# Side-chain preferences of a minibinder against a fungal glutaredoxin domain

The target was a glutaredoxin domain-containing protein from Rhizoctonia solani.

Target sequence: MSARGFIILSRHTFTGVRRPPAPQARFIPLAALPFATSSSGLTPFQKSTMSAQQIVEAALKPKEGKKQIVVFSKSWCPYCAKAKSQIEGFKNSLSESEKEQLEVDILELDQRKDGGAIQEYLEEKTNQRTVPNIFIGQKHIGGSSDLQPYTNAKLKEALFAV

Starting binder sequence: DLKELILEIMYEMMDGFMDFAKEELGEDFNFEKFKKKFEKYGKAGFSSKKERKVYLKFKEYMRIWKILDKLV

Predicted starting complex, target first:
């Protein structure tokens, strides 16, 4: 819930030269200790990380017979409101048959306790920390400024022609 | 670059507002309800000291947001 805006990229922290995850470290010998305990082998932190990943990937998973738009959002954000308004206009331009196929899923990260973890996973997945973070037909489109050039016809093509 | 830094500041400011509002008014603070009340009643909708603090901070932050938005 901290306001970790993003743009840390600007801190010149990087120019995308992140450290690849290099450390194949070697080992984790202490992990071996659990042979005595054998729980699932995953630490609670790893399960928590997978939970944010699971939430995002489940939201993005194709559903039979459906075309989907997923928006990761914050309820206070005017850019999110702009994107939602554009998507609502697109939805209203569709026939009833097309509306039945369309699913718009909006996750308000500021209203979830795991919102920060989800935002971190989205940044890792897409290189975008900001909201709105928009996916159309499982394709990452970006934010509000990336959605704005899409006409209703282009949105329909992106969702229904594939 | 500078536009990306400005965006970070805008987002951090508003995430901070949400934290402040929850601290003052409770973890069940709902921004959408707050905004509707802000728009419909303005200052008159916020009579307690804590409510007035949140109202004034939001008003200031939205003014700053509008200024910074012109720069990005």

All structures were computed, and effects on binding were predicted by scoring those models rather than measured.

## Helix 1 and the surface around target Trp76

The first design changed binder leucine 5 to glutamate, phenylalanine 31 to methionine and glutamate 32 to aspartate. Leu5 had no stable partner, Phe31 rested on target Ser75 and Trp76, and Glu32 lay near the like-charged target Glu108. Predicted affinity fell sharply relative to the parent, the best design at any given stage. No reliable binding geometry emerged, possibly because aromatic packing against Trp76 had been removed.

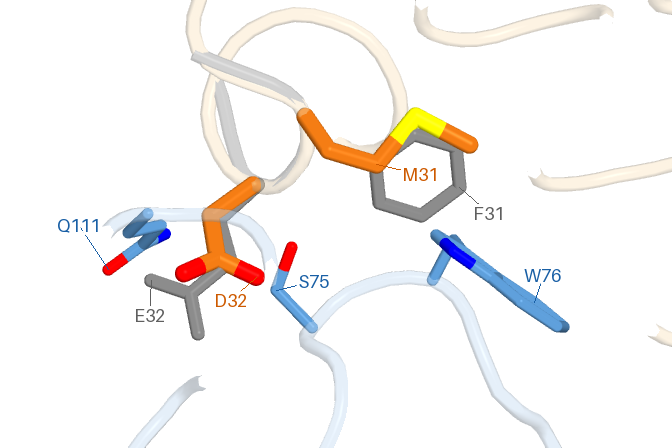
Phenylalanine 31 to methionine and glutamate 32 to aspartate near Ser75 and Trp76, with old side chains gray, new ones orange and target residues blue. These views use one predicted model apiece and draw its polar contacts as dashes; some don't hold up in repeat predictions, and the text doesn't count them.

The next design combined leucine 7 to arginine, tyrosine 11 to isoleucine, methionine 18 to histidine and arginine 52 to lysine. Leu7 touched target Tyr79, Met18 touched Trp76, and Arg52 had no steady contact. Tyr11 packed against target Trp76, Tyr79, Thr130 and Val131, and hydrogen-bonded to the Val131 backbone. The result was inferior by the score, with an uncertain placement. Polar side chains at 7 and 18 may have suited the aromatic surface poorly.

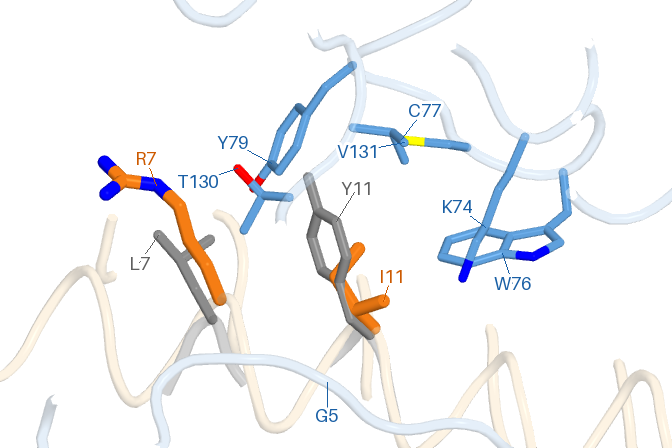
Tyrosine 11 to isoleucine and leucine 7 to arginine, with target Trp76, Tyr79 and Val131.

Methionine 18 to histidine was then combined with methionine 10 to lysine and glutamate 12 to arginine. Met18 lay on target Trp76, Met10 grazed Tyr79, and Glu12 was unpaired. The set was predicted to be strongly deleterious and could not be docked reliably. Added positive charge or lost nonpolar contact could have been responsible.

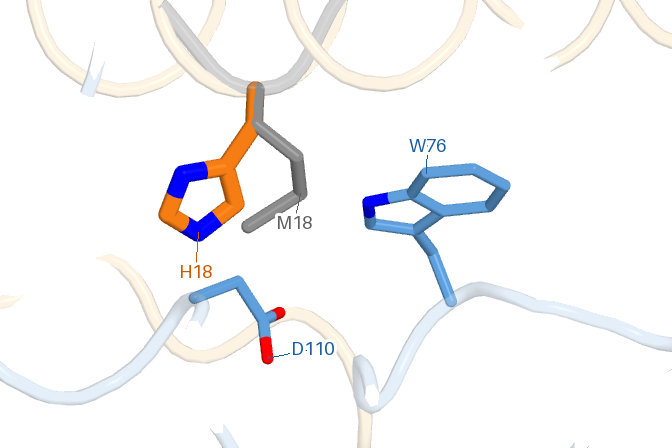
Methionine 18 to histidine, with target Trp76 and Asp110.

Glutamate 8 to lysine, methionine 14 to tryptophan and glutamate 32 to tyrosine followed. Glu8 had no lasting contact, Met14 packed against target Trp76, and Glu32 sat near Glu108. This design was far inferior by the score and had no well-defined complex. A bulky indole at 14 may have crowded the target's own tryptophan.

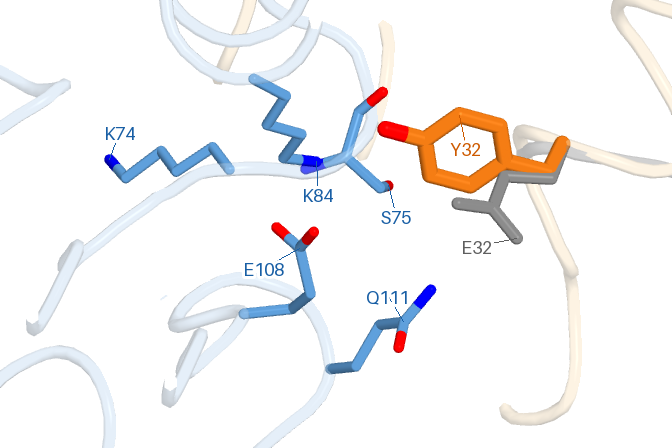
Glutamate 32 to tyrosine, with target Lys74, Ser75 and Glu108.

Another design changed methionine 10, at the edge of target Tyr79, to glutamine, and the unpaired glutamate 12 to aspartate. Predicted affinity dropped steeply, and the binder found no dependable position. The parent's sparse contacts at these sites did not explain the loss.

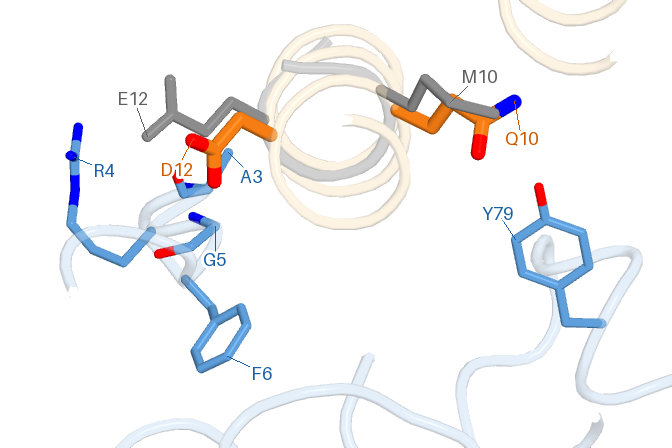
Glutamate 12 to aspartate and methionine 10 to glutamine, with target Arg4 and Tyr79.

Glutamate 12 to aspartate was next joined by tyrosine 11 to methionine and lysine 37 to arginine. Of the old residues, only Tyr11 engaged the target steadily, through Trp76, Tyr79, Thr130 and Val131. Predicted affinity rose, and this design became the parent with all three mutations retained. The binder shifted, and Met11 packed against target Trp76, Cys77, Tyr79 and Thr130, without the hydrogen bond to Val131. Asp12 and Arg37 remained unpaired, binder Phe31 left Ser75, and Glu32 no longer lay near Glu108. Flexible methionine may have permitted a better fit with less repulsion, although its contribution was not isolated.

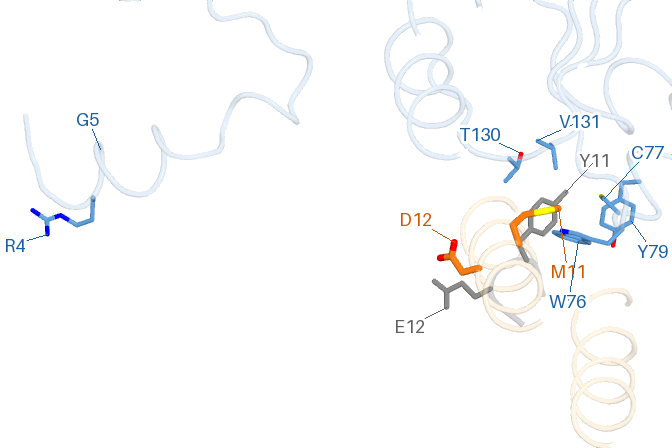
Tyrosine 11 to methionine and glutamate 12 to aspartate, with target Trp76, Cys77, Tyr79 and Thr130.

On this parent, methionine 11 to leucine, methionine 14 to isoleucine, aspartate 15 to tryptophan and methionine 18 to isoleucine were introduced together. All three methionines touched target Trp76, and Asp15 formed a salt bridge with Lys74. The combination was predicted to be highly deleterious, leaving no credible complex. It removed the charge pair, and branched side chains probably adapted to the ring less readily than methionine.

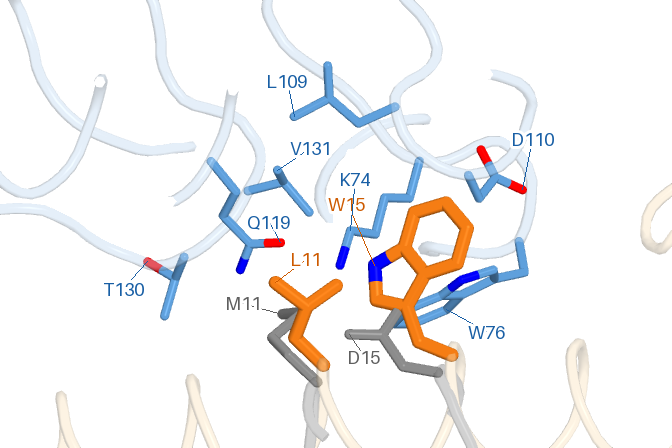
Methionine 11 to leucine and aspartate 15 to tryptophan, with target Lys74, Trp76 and Thr130.

## The rim of target Tyr79 and the Arg129 loop

A further design carried aspartate 15 to proline, phenylalanine 31 to aspartate, aspartate 69 to glutamate and valine 72 to isoleucine. Asp15 paired with target Lys74, Phe31 lay on Trp76, Asp69 hydrogen-bonded to Tyr79, and Val72 brushed that tyrosine. By the score it was greatly inferior, and its placement was unresolved. Proline may have distorted helix 1, while aspartate offered little surface for packing against tryptophan.

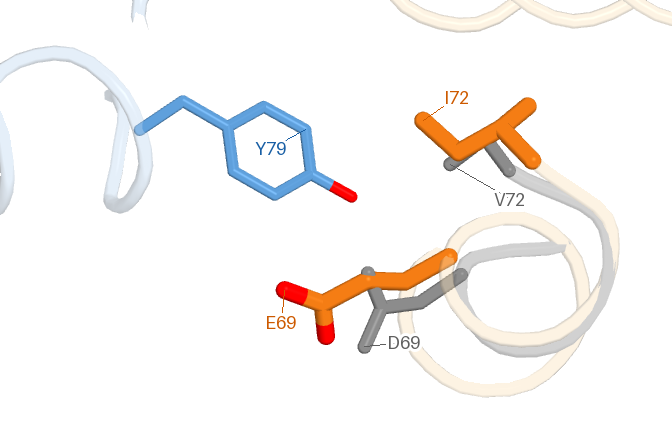
Valine 72 to isoleucine and aspartate 69 to glutamate, with target Tyr79.

Glutamate 4 to glutamine was then paired with methionine 10 to glutamine. Glu4 had no stable partner, whereas Met10 now packed against target Tyr79. The pair was predicted to be beneficial and was carried forward. Gln10 kept the packing and added a hydrogen bond to Tyr79, while Gln4 lightly touched target Gln128 and Thr130. As the binder moved, its Met11 exchanged Tyr79 for Gln119 and Arg129, and its Lys3 hydrogen-bonded to Ser145. Glutamine plausibly suited a tyrosine that offers both a ring and a hydroxyl. Because Gln10 had also appeared in a much poorer design, any benefit seemed to depend on its surroundings.

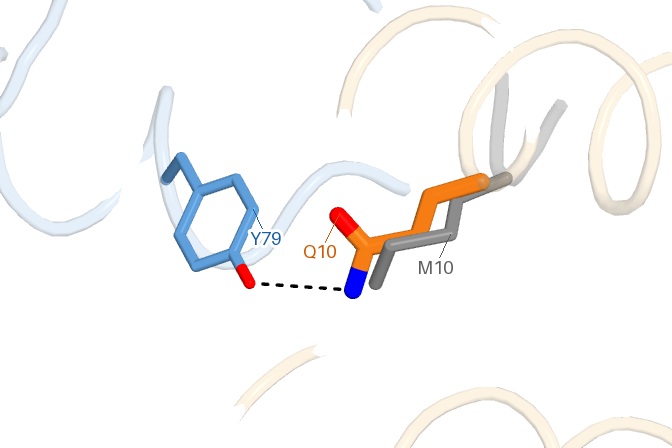
Methionine 10 to glutamine, with target Tyr79.

Methionine 18 to serine, phenylalanine 31 to tyrosine and aspartate 69 to isoleucine came next. Met18 and Phe31 contacted target Trp76, and Asp69 both touched and hydrogen-bonded to Tyr79. A large fall in predicted affinity followed, with no trustworthy geometry. Serine was probably too short to cover the tryptophan, and isoleucine could not replace the hydrogen bond.

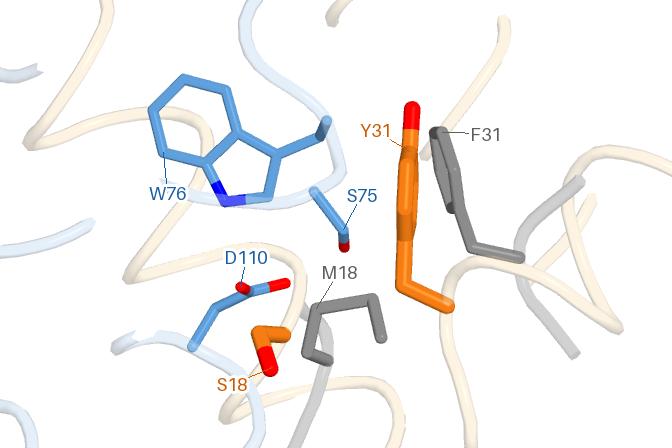
Phenylalanine 31 to tyrosine and methionine 18 to serine, with target Ser75 and Trp76.

Phenylalanine 31, on target Trp76, was changed to methionine, together with valine 72, at the fringe of Tyr79, to tyrosine. These mutations were predicted to be severely deleterious, and docking was inconclusive. The result again suggested a preference for phenylalanine at 31, although the larger terminal residue could also have interfered.

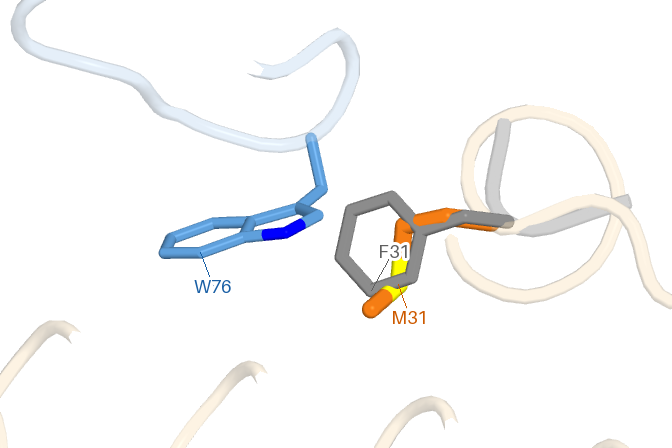
Phenylalanine 31 to methionine, with target Trp76.

The following design changed glutamine 4 to histidine and glutamate 8 to isoleucine. Gln4 skimmed target Gln128 and Thr130. Glu8, though near Glu123, now packed against Arg129 and Thr130 and formed a salt bridge with the arginine. Predicted affinity fell substantially. Neither new residue held a contact, and the displaced binder lost the interactions of its Lys3 with Ser145, Gln10 with the Tyr79 ring, and Met11 with Gln119. The salt bridge had probably helped to anchor this end of helix 1.

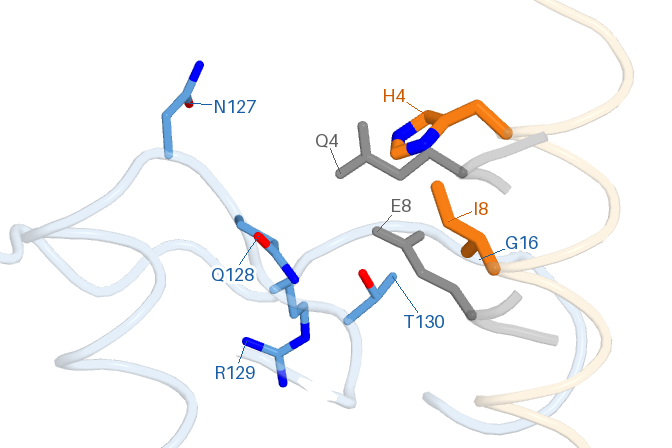
Glutamate 8 to isoleucine and glutamine 4 to histidine, with target Gln128, Arg129 and Thr130.

Glutamate 8 to aspartate was tested with methionine 11 to tryptophan, phenylalanine 31 to tryptophan and tryptophan 65 to tyrosine. Glu8 paired with target Arg129, Met11 touched Trp76, Gln119, Arg129 and Thr130, Phe31 touched Trp76, and Trp65 covered Trp76, Pro78 and Tyr79. The design proved much inferior by the score and lacked a settled binding mode. Resizing three side chains around Trp76 may have spoiled their fit.

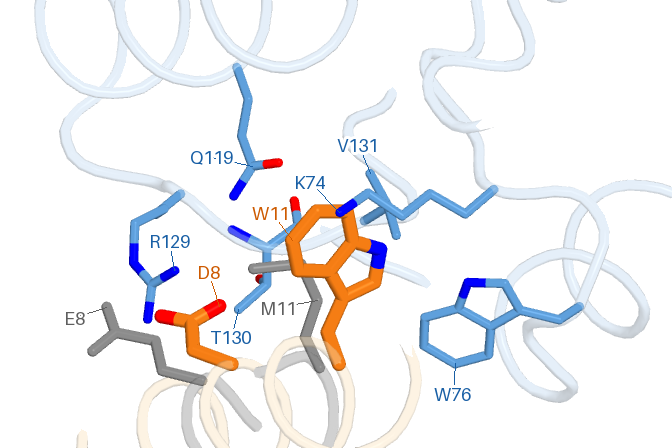
Methionine 11 to tryptophan and glutamate 8 to aspartate, with target Trp76, Gln119 and Arg129.

## The flanks at target Ser75 and Tyr79

Phenylalanine 17 to leucine, glutamate 32 to glutamine, glutamate 60 to lysine and arginine 63 to lysine altered residues with no steady target contact in the parent. The design was superior by the score, and all four mutations were kept. Only Gln32 gained a partner, hydrogen-bonding to the backbone of target Ser75, while binder Lys3 lost its bond to Ser145. An amide can donate a hydrogen bond where a carboxylate cannot, which may explain the gain, though indirect effects of the other mutations were not excluded.

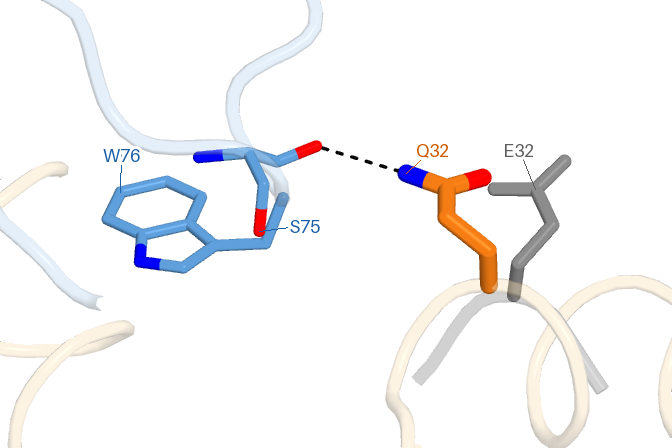
Glutamate 32 to glutamine, with target Ser75 and Trp76.

Leucine 7 to tryptophan was then combined with phenylalanine 31 to isoleucine and aspartate 69 to isoleucine. Leu7 and Asp69 contacted target Tyr79, the latter with a hydrogen bond, and Phe31 contacted Trp76. Predicted affinity declined steeply, and no convincing complex formed. Crowding at 7, the missing ring at 31 and the lost hydrogen bond were all plausible causes.

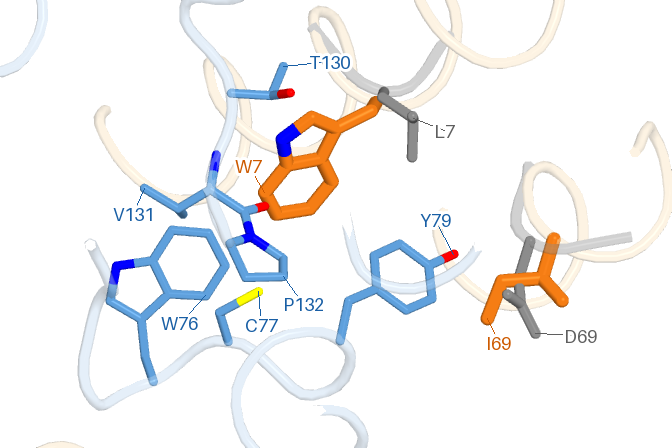
Leucine 7 to tryptophan and aspartate 69 to isoleucine, with target Trp76 and Tyr79.

In another design, leucine 7 to valine and methionine 14 to glutamine replaced residues lying on target Tyr79 and Trp76, respectively. The pair was predicted to be very deleterious, with the binder's position left uncertain. A shorter side chain and a more polar one may have weakened packing against both rings.

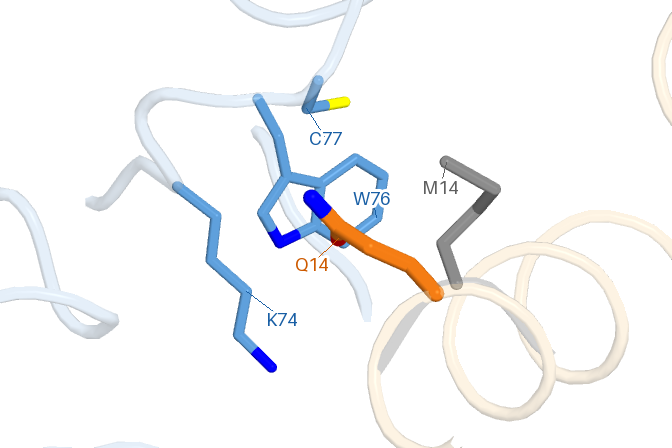
Methionine 14 to glutamine, with target Lys74, Trp76 and Cys77.

Leucine 7 to tyrosine and glutamine 32 to lysine changed the residues that touched target Tyr79 and hydrogen-bonded to Ser75, respectively. Predicted affinity fell. Tyr7 still packed against Tyr79, but Lys32 only grazed Ser75, making the lost hydrogen bond a likely contributor.

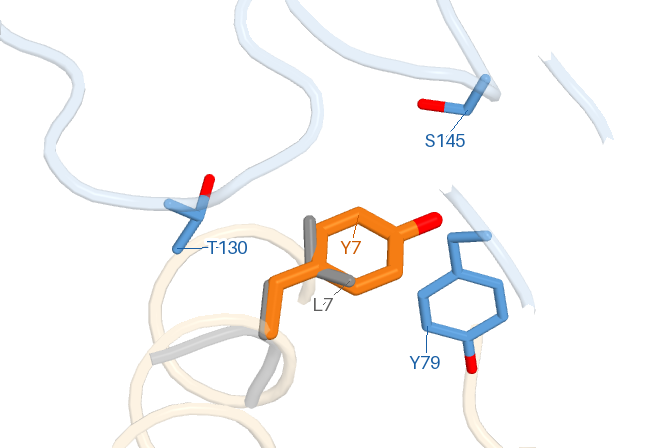
Leucine 7 to tyrosine, with target Tyr79, Thr130 and Ser145.

Leucine 7 to lysine was also tried with glutamine 10 to aspartate and glutamine 32 to histidine. Leu7 and Gln10 lay against target Tyr79, and the glutamines hydrogen-bonded to Tyr79 and Ser75, respectively. This design was far inferior by the score and yielded no reliable geometry. Placing two charges beside the tyrosine ring may have been costly.

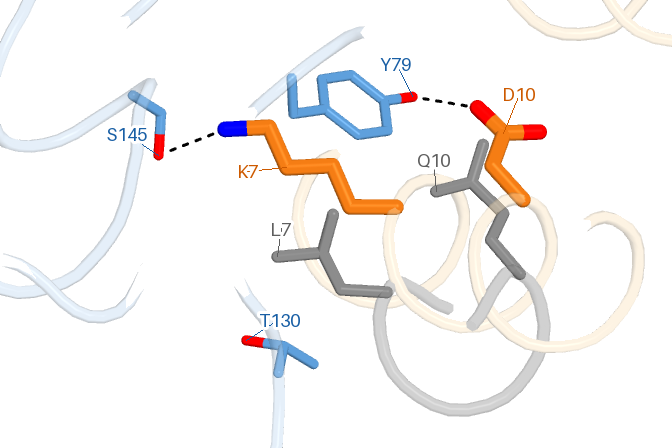
Leucine 7 to lysine and glutamine 10 to aspartate, with target Tyr79, Thr130 and Ser145.

## The interface as a whole

The best design was the one that introduced Leu17, Gln32, Lys60 and Lys63, having inherited Gln4, Gln10, Met11, Asp12 and Arg37. Its predicted affinity was far above that of the starting binder, and its interface was modelled with confidence.

Final binder sequence: DLKQLILEIQMDMMDGLMDFAKEELGEDFNFQKFKKRFEKYGKAGFSSKKERKVYLKFKKYMKIWKILDKLV

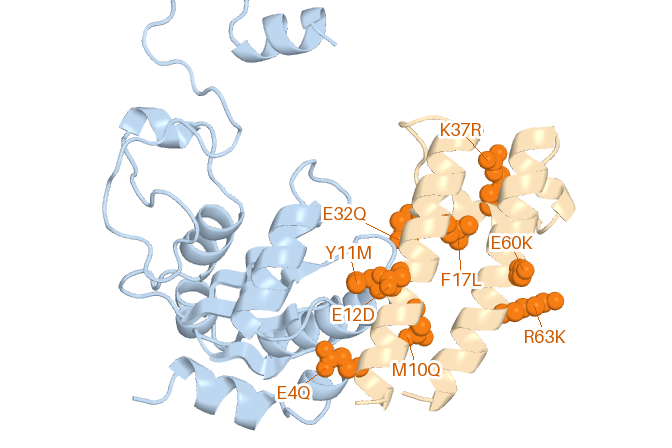
The final complex, with the target pale blue, the binder pale orange and side chains that differ from the start as orange spheres.

The predictions favored a nonpolar cover for target Trp76, made of flexible methionines at binder positions 11, 14 and 18, phenylalanine at 31 and tryptophan at 65. Trp65 also reached target Pro78 and Tyr79. That tyrosine was best served by mixed chemistry, with leucine at 7 for packing and with Gln10 and Asp69 for both packing and hydrogen bonds.

Around these rings, the favored binder offered acidic side chains to the target's basic ones: Asp15 paired with Lys74, and Glu8 and Asp12 with Arg129. Neutral amides suited the exposed target backbone, with Gln4 bonding to Asn127 and Gln32 to Ser75.

The predictions argued against replacing Phe31, resizing or charging Leu7, substituting the methionines around Trp76, and removing the salt bridges or the hydrogen bonds to Tyr79 and Ser75. Since every design carried several mutations, these preferences applied more firmly to combinations than to any single residue.